# Tuning a minibinder against a CheW-like domain

A phenylalanine in a loop, with a valine and a proline just before it, was the landmark of this binding site. The target was a CheW-like domain-containing protein from unclassified Candidatus Rokubacteria, and its partner was a 79-residue minibinder.

Target sequence: MRSREAGVPFDWGRSAGDGGPGSTRSMALFTVACVDYAIDAARVRHLFPAGREAGRSIAFDGATFPVIDLRSIFRLPAGPRTGRVLLMDDGAGRTAALVVDAVGTPARLDQRALTALPPVFRGQERVHFEGLALLDDRVVVVIAPRGLLARAWPRQVAV

Starting binder: GPRFEAESRDGVVEQIFTVPPESADSSDLTNVENVGLFFARLLFDEVPPVYTVRRERRGGELRVVFRMPLTEAAAARYR

A model of the two together, with the target as the first chain:
Amino acid sequence: MRSREAGVPFDWGRSAGDGGPGSTRSMALFTVACVDYAIDAARVRHLFPAGREAGRSIAFDGATFPVIDLRSIFRLPAGPRTGRVLLMDDGAGRTAALVVDAVGTPARLDQRALTALPPVFRGQERVHFEGLALLDDRVVVVIAPRGLLARAWPRQVAV
Amino acid sequence: GPRFEAESRDGVVEQIFTVPPESADSSDLTNVENVGLFFARLLFDEVPPVYTVRRERRGGELRVVFRMPLTEAAAARYR
């Protein structure tokens, strides 16, 4: 029997937005190494406290999920892995665990508040991120889940 | 809406965050420094040893300018 958590966990108002001008999306907000990030809430499968995280994978609800180490990928300062686990899917059949420092209050992202990265950024960041957004007086880095997992999956995952 | 620009001038790289007037009096956007450092690490493959952050108000807009020396790696990529 599948466990039904009160936190079907990321029913943050799945946006059916088409991504066109004037559309809005519900966003999950989180922090890693003092940088704020957002992802489409429709891509968040579950959120739970991080346990003692020693491996390259996390077991949850009878399945094993690879850990995508954002600190390593984004070259962030080292830190403890004691915050939260955010299970993120890419909308194409892959689900991975992000270990984050904190989870913030969900927010609505107006597509017009999203700005693309300048052309000087020609590396993996163009695939990892949709851009930057201004949400509630904060600049947040908007993650593209498909792009992140497509680039990280073949190199990091050992199941 | 908000704008994010990056440019090189006189041996320096600037990341410029421009915020529209309706949001310009909120809190100086103090988290922008962390975003600037984040992109500096991604773009230039290094932690900048020296940088400045300044805030300018022009025509009601807030410009937050993160400024660091141009590294050899950044110069190669920025072209």

All structures and outcomes were computed rather than measured, with each effect judged by comparing the scores of predicted interfaces.

That phenylalanine, target F121, belonged to a nonpolar surface that included L117, P118 and V120 in the same loop and L132, L134, V139 and V141 on strands. The site also held charged target residues, among them D36, R75, D137 and R138. Every swap below was made in the binder, on the current lead, which at first was the starting sequence.

## 1. R77K

Binder R77, in helix 2, had no stable contact with the target. Swapping it for lysine was predicted to be neutral, so the lead was unchanged. K77 only grazed target R122, and exchanging one positive side chain for another at the periphery probably changed little.

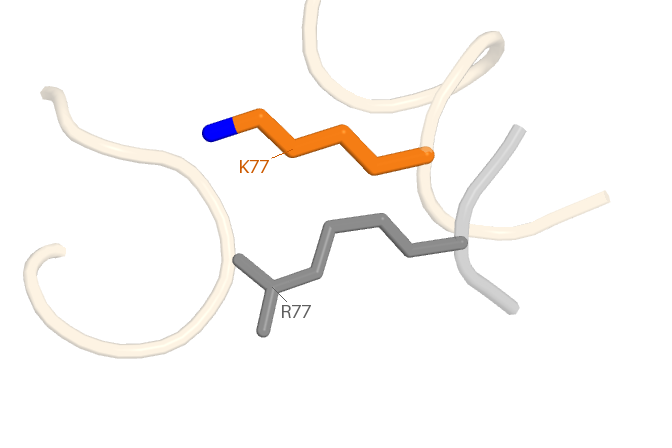
R77K, with the old binder laid onto the new pose, the old side chain in gray and the new one in orange; target residues, blue in close-ups, were too distant to draw. Only one of the repeated predictions is pictured each time, with dashes for its possible hydrogen bonds; the discussion ignores those that don't recur across predictions.

## 2. S23A

S23 sat in a binder loop and brushed target L134. Alanine performed about equally in silico and was not kept. It made no lasting contact, suggesting that the serine hydroxyl contributed little in this background.

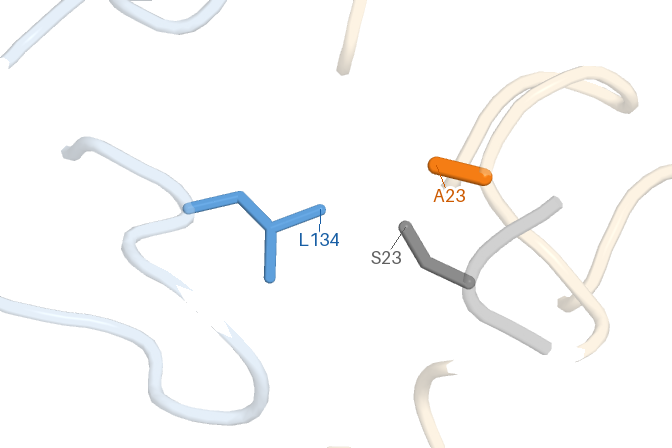
S23A beside target L134.

## 3. A76W/Y78I

Both swaps were in helix 2, where A76 had no consistent target partner and Y78 rested on target V120. Predicted affinity held level, and neither swap was carried forward. W76 and I78 both lacked steady contacts, so the added bulk apparently went unused, while the tyrosine contact seemed dispensable.

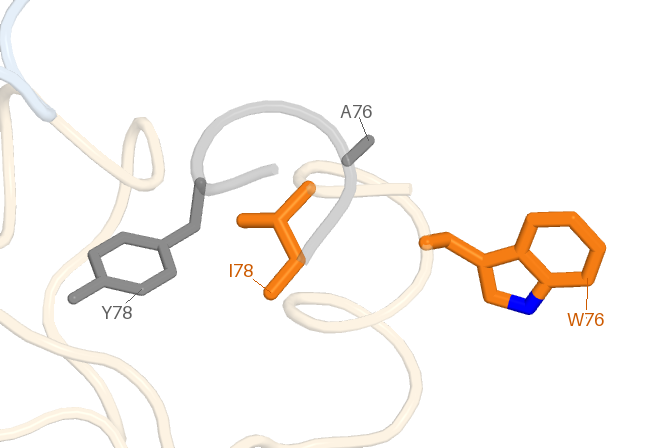
A76W/Y78I, with the old binder laid onto the new pose and no target residue near enough to draw.

## 4. F38W

F38, in helix 1, nestled among target V35, Y37, F74, L76, F129 and V141. Tryptophan was comparable by the score, and phenylalanine stayed.

W38 kept those neighbours and hydrogen-bonded to the backbone of target F74. Binder R41 and L42 gained packing on target R75, while binder F4 lost target L117. The pocket evidently had room for a larger ring, but the gains may have been offset by the adjustment.

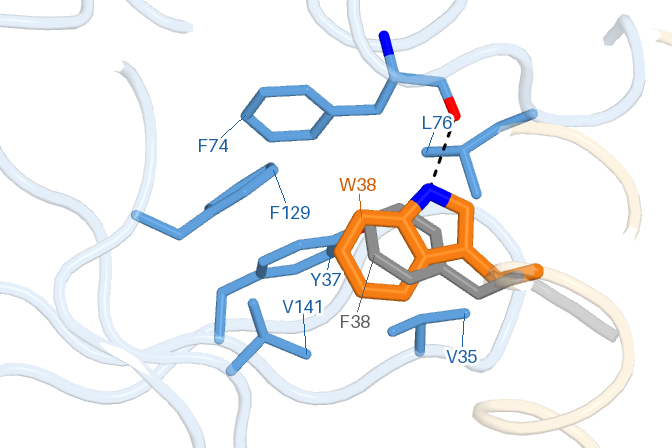
F38W among target V35, Y37, F74, L76, F129 and V141.

## 5. E5D/N31D

E5, on strand 1, skimmed target P118. N31, in helix 1, lay against target R138 and hydrogen-bonded to D36 and the backbone of V139. The pair was predicted to leave binding about the same and was set aside.

D5 still skimmed P118. D31 retained the R138 and V139 contacts but put a negative charge near D36. Elsewhere, binder L42 gained a backbone hydrogen bond to target R75, and binder P2 lost target L134. Nearby R138 may have softened the repulsion between the aspartates.

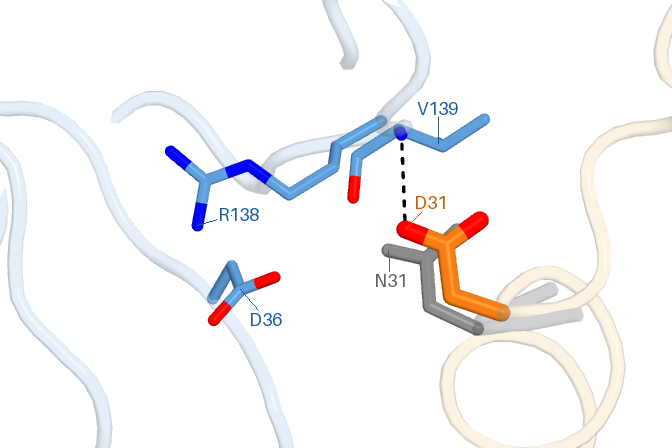
N31D with target D36, R138 and V139.

## 6. P2H/V35W

P2, in the binder's N-terminal loop, touched target A113 and L134, while V35 in helix 1 met target V139. This design underperformed the current lead in silico and was dropped.

H2 and W35 kept the same partners, and binder F17 even gained target L134, so the contacts did not explain the decline. Tryptophan might have been too bulky, or histidine too polar for its neighbours, but neither swap was tested alone.

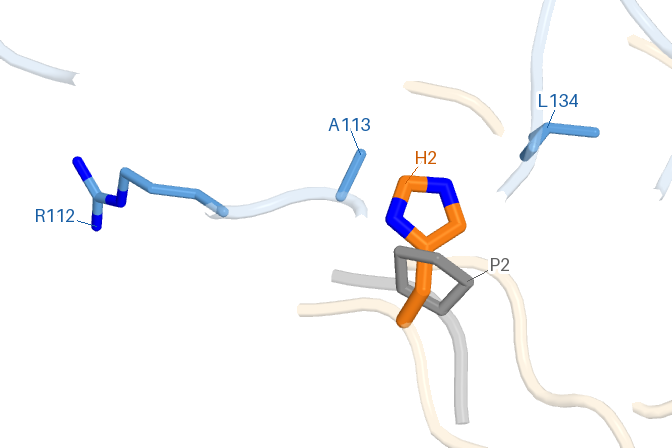
P2H with target R112, A113 and L134.

## 7. S23T

The loop serine that brushed target L134 became threonine. Predicted affinity hardly moved, and serine remained. T23 made the same glancing contact. Together with the alanine result, this suggested that the position was indifferent among these small side chains.

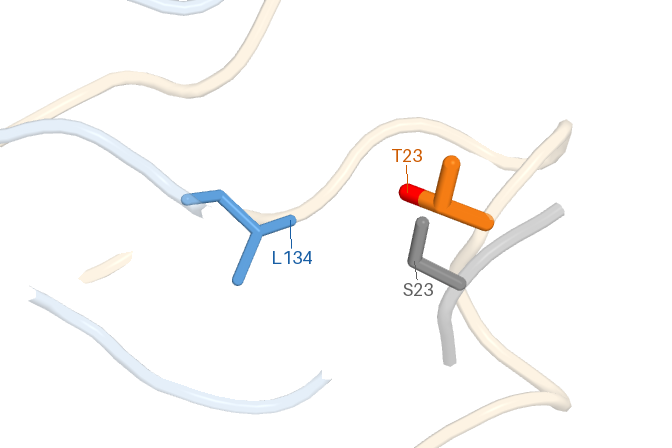
S23T next to target L134.

## 8. N31W/R41F

In helix 1, N31 hydrogen-bonded to target D36 and the V139 backbone while touching R138, and R41 leaned on target P77. Predicted affinity fell sharply, and the lead stood.

W31 lay against R138 and V139 and bonded to the backbone of target D137, but the original hydrogen bonds were gone. Binder V35 also lost V139, whereas F41 still touched P77. A plausible reading was that the large ring disrupted a spot suited to a compact polar residue, although R41F could have shared the blame.

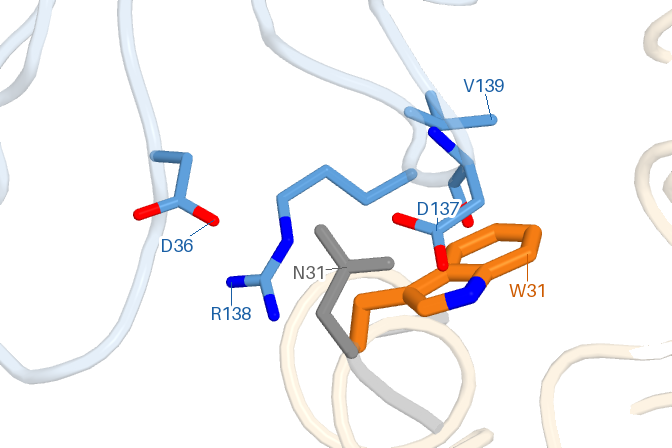
N31W with target D36, D137, R138 and V139.

## 9. Y78A

Y78, which rested on target V120 from helix 2, was trimmed to alanine. The swap was predicted to be neutral and was not adopted. A78 no longer reached the target reliably. As in design 3, the ring's contact appeared to be worth little.

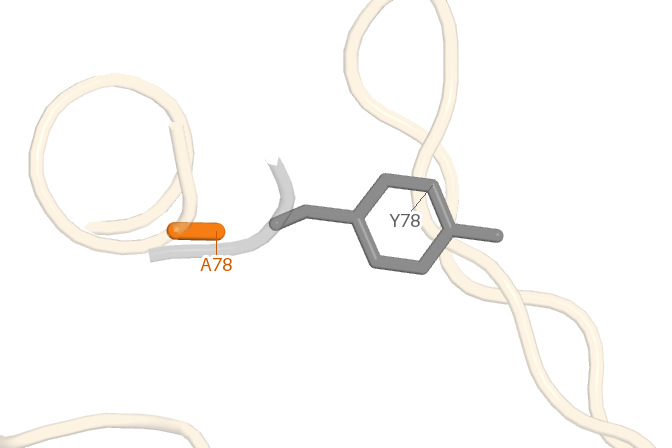
Y78A, with the old binder overlaid on the new pose and no target residue within drawing range.

## 10. M68L

M68, on strand 4, had no regular contact with the target. Leucine roughly tied with the current lead by the score, so methionine stayed. L68 was also off the interface. Binder P20 picked up target L134 and binder S23 hydrogen-bonded to target D137, but these indirect changes were apparently too minor to register.

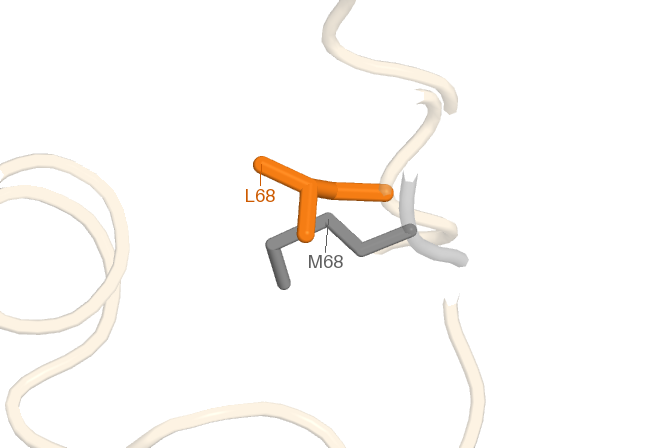
M68L, with no target residue close enough to show.

## 11. S27V

S27, in the loop before helix 1, made only faint contact with target D137. Valine was predicted to boost binding, and this design became the current lead.

V27 itself merely grazed target L134 and D137. However, neighbouring binder D28 gained a backbone-to-backbone hydrogen bond with D137, and binder P2 shifted from target A113 to A133. Because beta-branched valine restricts the backbone more than serine, it may have held the loop in a shape that favored the new bond.

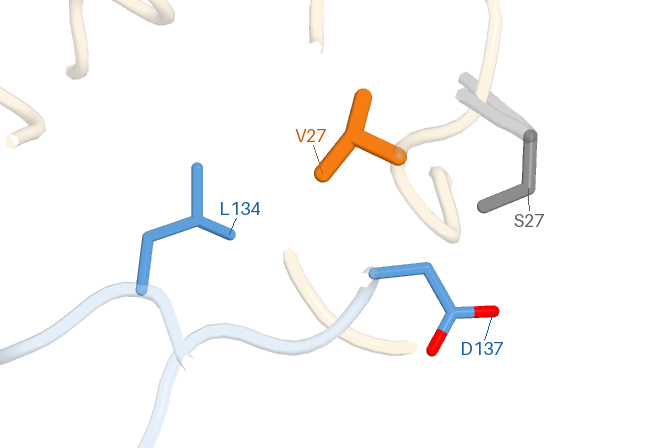
S27V near target L134 and D137.

## 12. F38S

Serine replaced the helix 1 ring that sat among target V35, Y37, F74, L76, F129 and V141. In silico, the design performed about as well as the S27V lead, which was retained.

S38 had only slight contact with V35, F74 and L76. Binder F39 gained target F129 and binder L43 gained target V120, while binder P2 lost a backbone hydrogen bond to target T115. Neighbours may have compensated, but the contacts did not fully explain why losing so much packing cost so little.

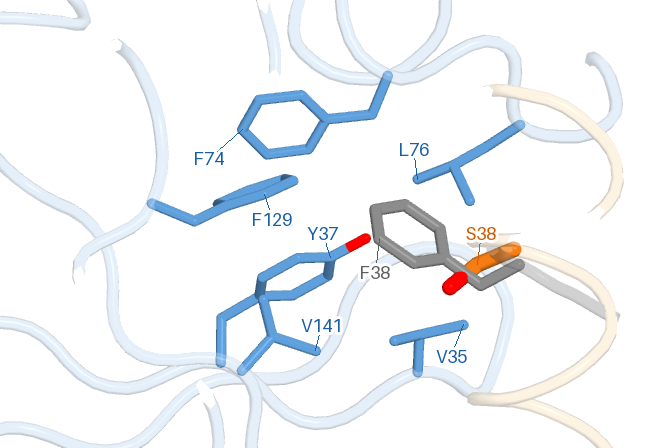
F38S with target V35, Y37, F74, L76, F129 and V141.

## 13. P2F

In the current lead, P2 touched target A133 and L134 and made a backbone hydrogen bond to T115. Phenylalanine outperformed it in silico and was carried forward alongside V27.

F2 spread across target T115, L132, A133, L134 and V139, although binder F17 lost L132. The larger nonpolar side chain probably covered hydrophobic strand surface that proline could not reach. This swap was made alone, so the gain could be assigned to it.

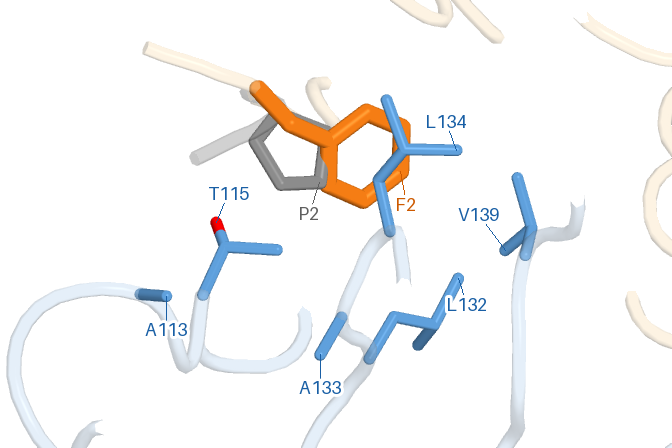
P2F with target A113, T115, L132, A133, L134 and V139.

## 14. S8V/D45P

S8, on strand 1, just reached target V120, and loop residue D45 only brushed target R75 in this lead. The pair was predicted to be beneficial, and both swaps joined the current lead.

V8 settled against V120 and P45 against R75. Binder F2 traded packing on target T115 for a backbone hydrogen bond, while binder D28 and L42 gained packing on target R138 and F74, respectively. Valine likely suited its nonpolar partner better than serine had, and proline may have stiffened its loop, but their contributions could not be separated.

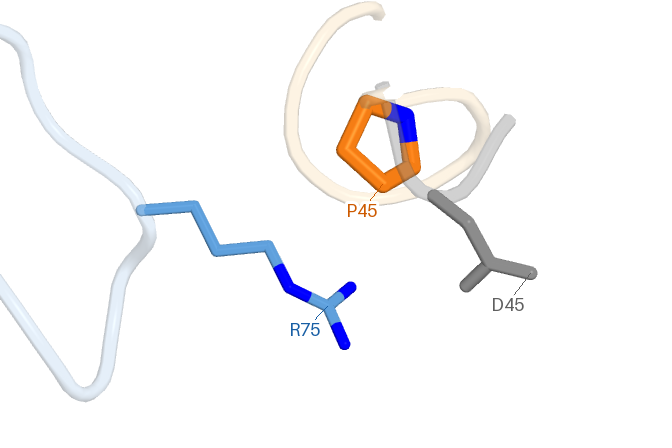
D45P beside target R75.

## 15. F39M/L42Q

F39, in helix 1, contacted target L117, F121, F129, L132 and V141, and L42 lay on target F74 a turn later. The double swap was predicted to diminish binding and was discarded.

M39 kept L117, F121 and L132 but lost F129 and V141. Q42 hydrogen-bonded to the F74 backbone and touched target F121 and E125. Among other shifts, binder V8 lost target V120 and binder F2 lost its hydrogen bond to target T115. Removing the ring, putting an amide on a largely nonpolar surface, or both could have caused the decline.

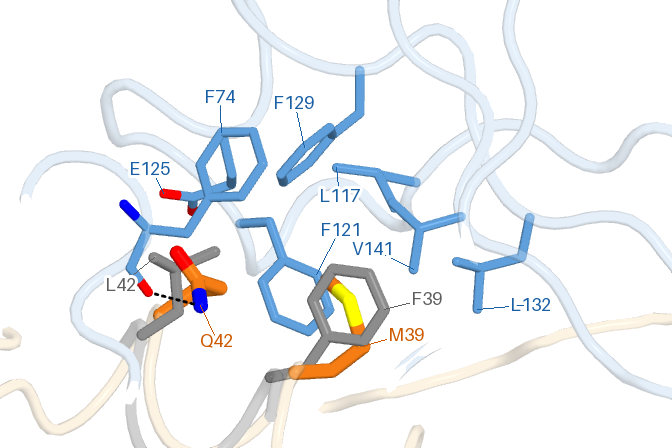
F39M/L42Q with target F74, L117, F121, E125, F129, L132 and V141.

## 16. F2M/D28I

F2 covered target L132, A133, L134 and V139 and made a backbone bond to T115. Loop residue D28 formed a salt bridge with target R138 and a backbone bond with D137. Predicted affinity was essentially unchanged, and the lead stayed.

M2 kept all those partners except A133. I28 gave up the salt bridge but preserved the backbone bond and rested against D137. Binder N31 gained a hydrogen bond to target D36, binder L42 gained target F129, and binder V8 lost target V120. Methionine seemed a reasonable hydrophobic substitute and the salt bridge seemed optional, though opposing effects might have cancelled.

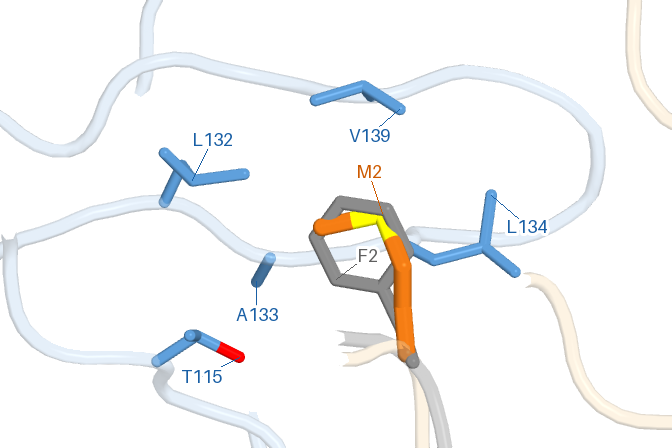
F2M with target T115, L132, A133, L134 and V139.

## The overall best and what the target preferred

Design 14, carrying P2F/S8V/S27V/D45P, was the best of the series. It was far superior to the start by the score, and its interface was predicted with confidence.

Final binder: GFRFEAEVRDGVVEQIFTVPPESADSVDLTNVENVGLFFARLLFPEVPPVYTVRRERRGGELRVVFRMPLTEAAAARYR

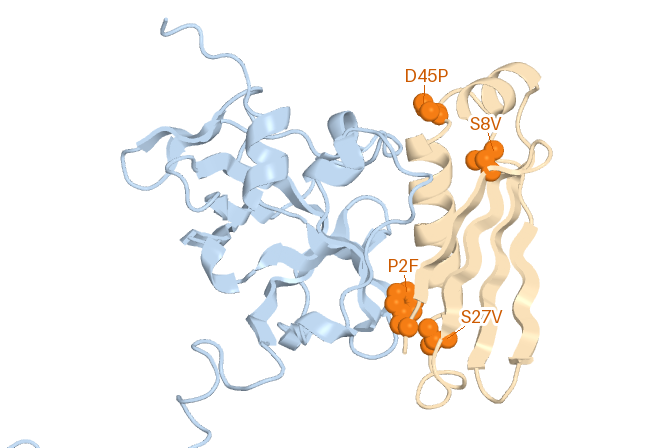
The whole final complex, with the target in pale blue, the binder in pale orange and the side chains that differ from the start as orange spheres.

The predictions favored broad nonpolar coverage of the target's F121 loop and nearby strands. A large hydrophobic residue at binder position 2 reached target L132, L134 and V139, while binder F4, F39 and L43 gathered around F121, although F4 and L43 were never varied. Valine was favored at binder position 27, as was the combination of V8 and P45. Backbone hydrogen bonds accompanied this packing, from binder position 28 to target D137 and from a compact polar residue at position 31 to target V139.

The predictions argued against the bulky N31W/R41F pair most strongly, and also against P2H/V35W and F39M/L42Q. The cautious choice was therefore to keep binder positions 31 and 35 compact, 39 aromatic and 42 nonpolar. The swaps at binder positions 23, 68 and 76 to 78 offered no predicted gain. Position 38 accepted both tryptophan and serine despite its extensive packing, so a residue's many contacts did not by themselves show that it was needed.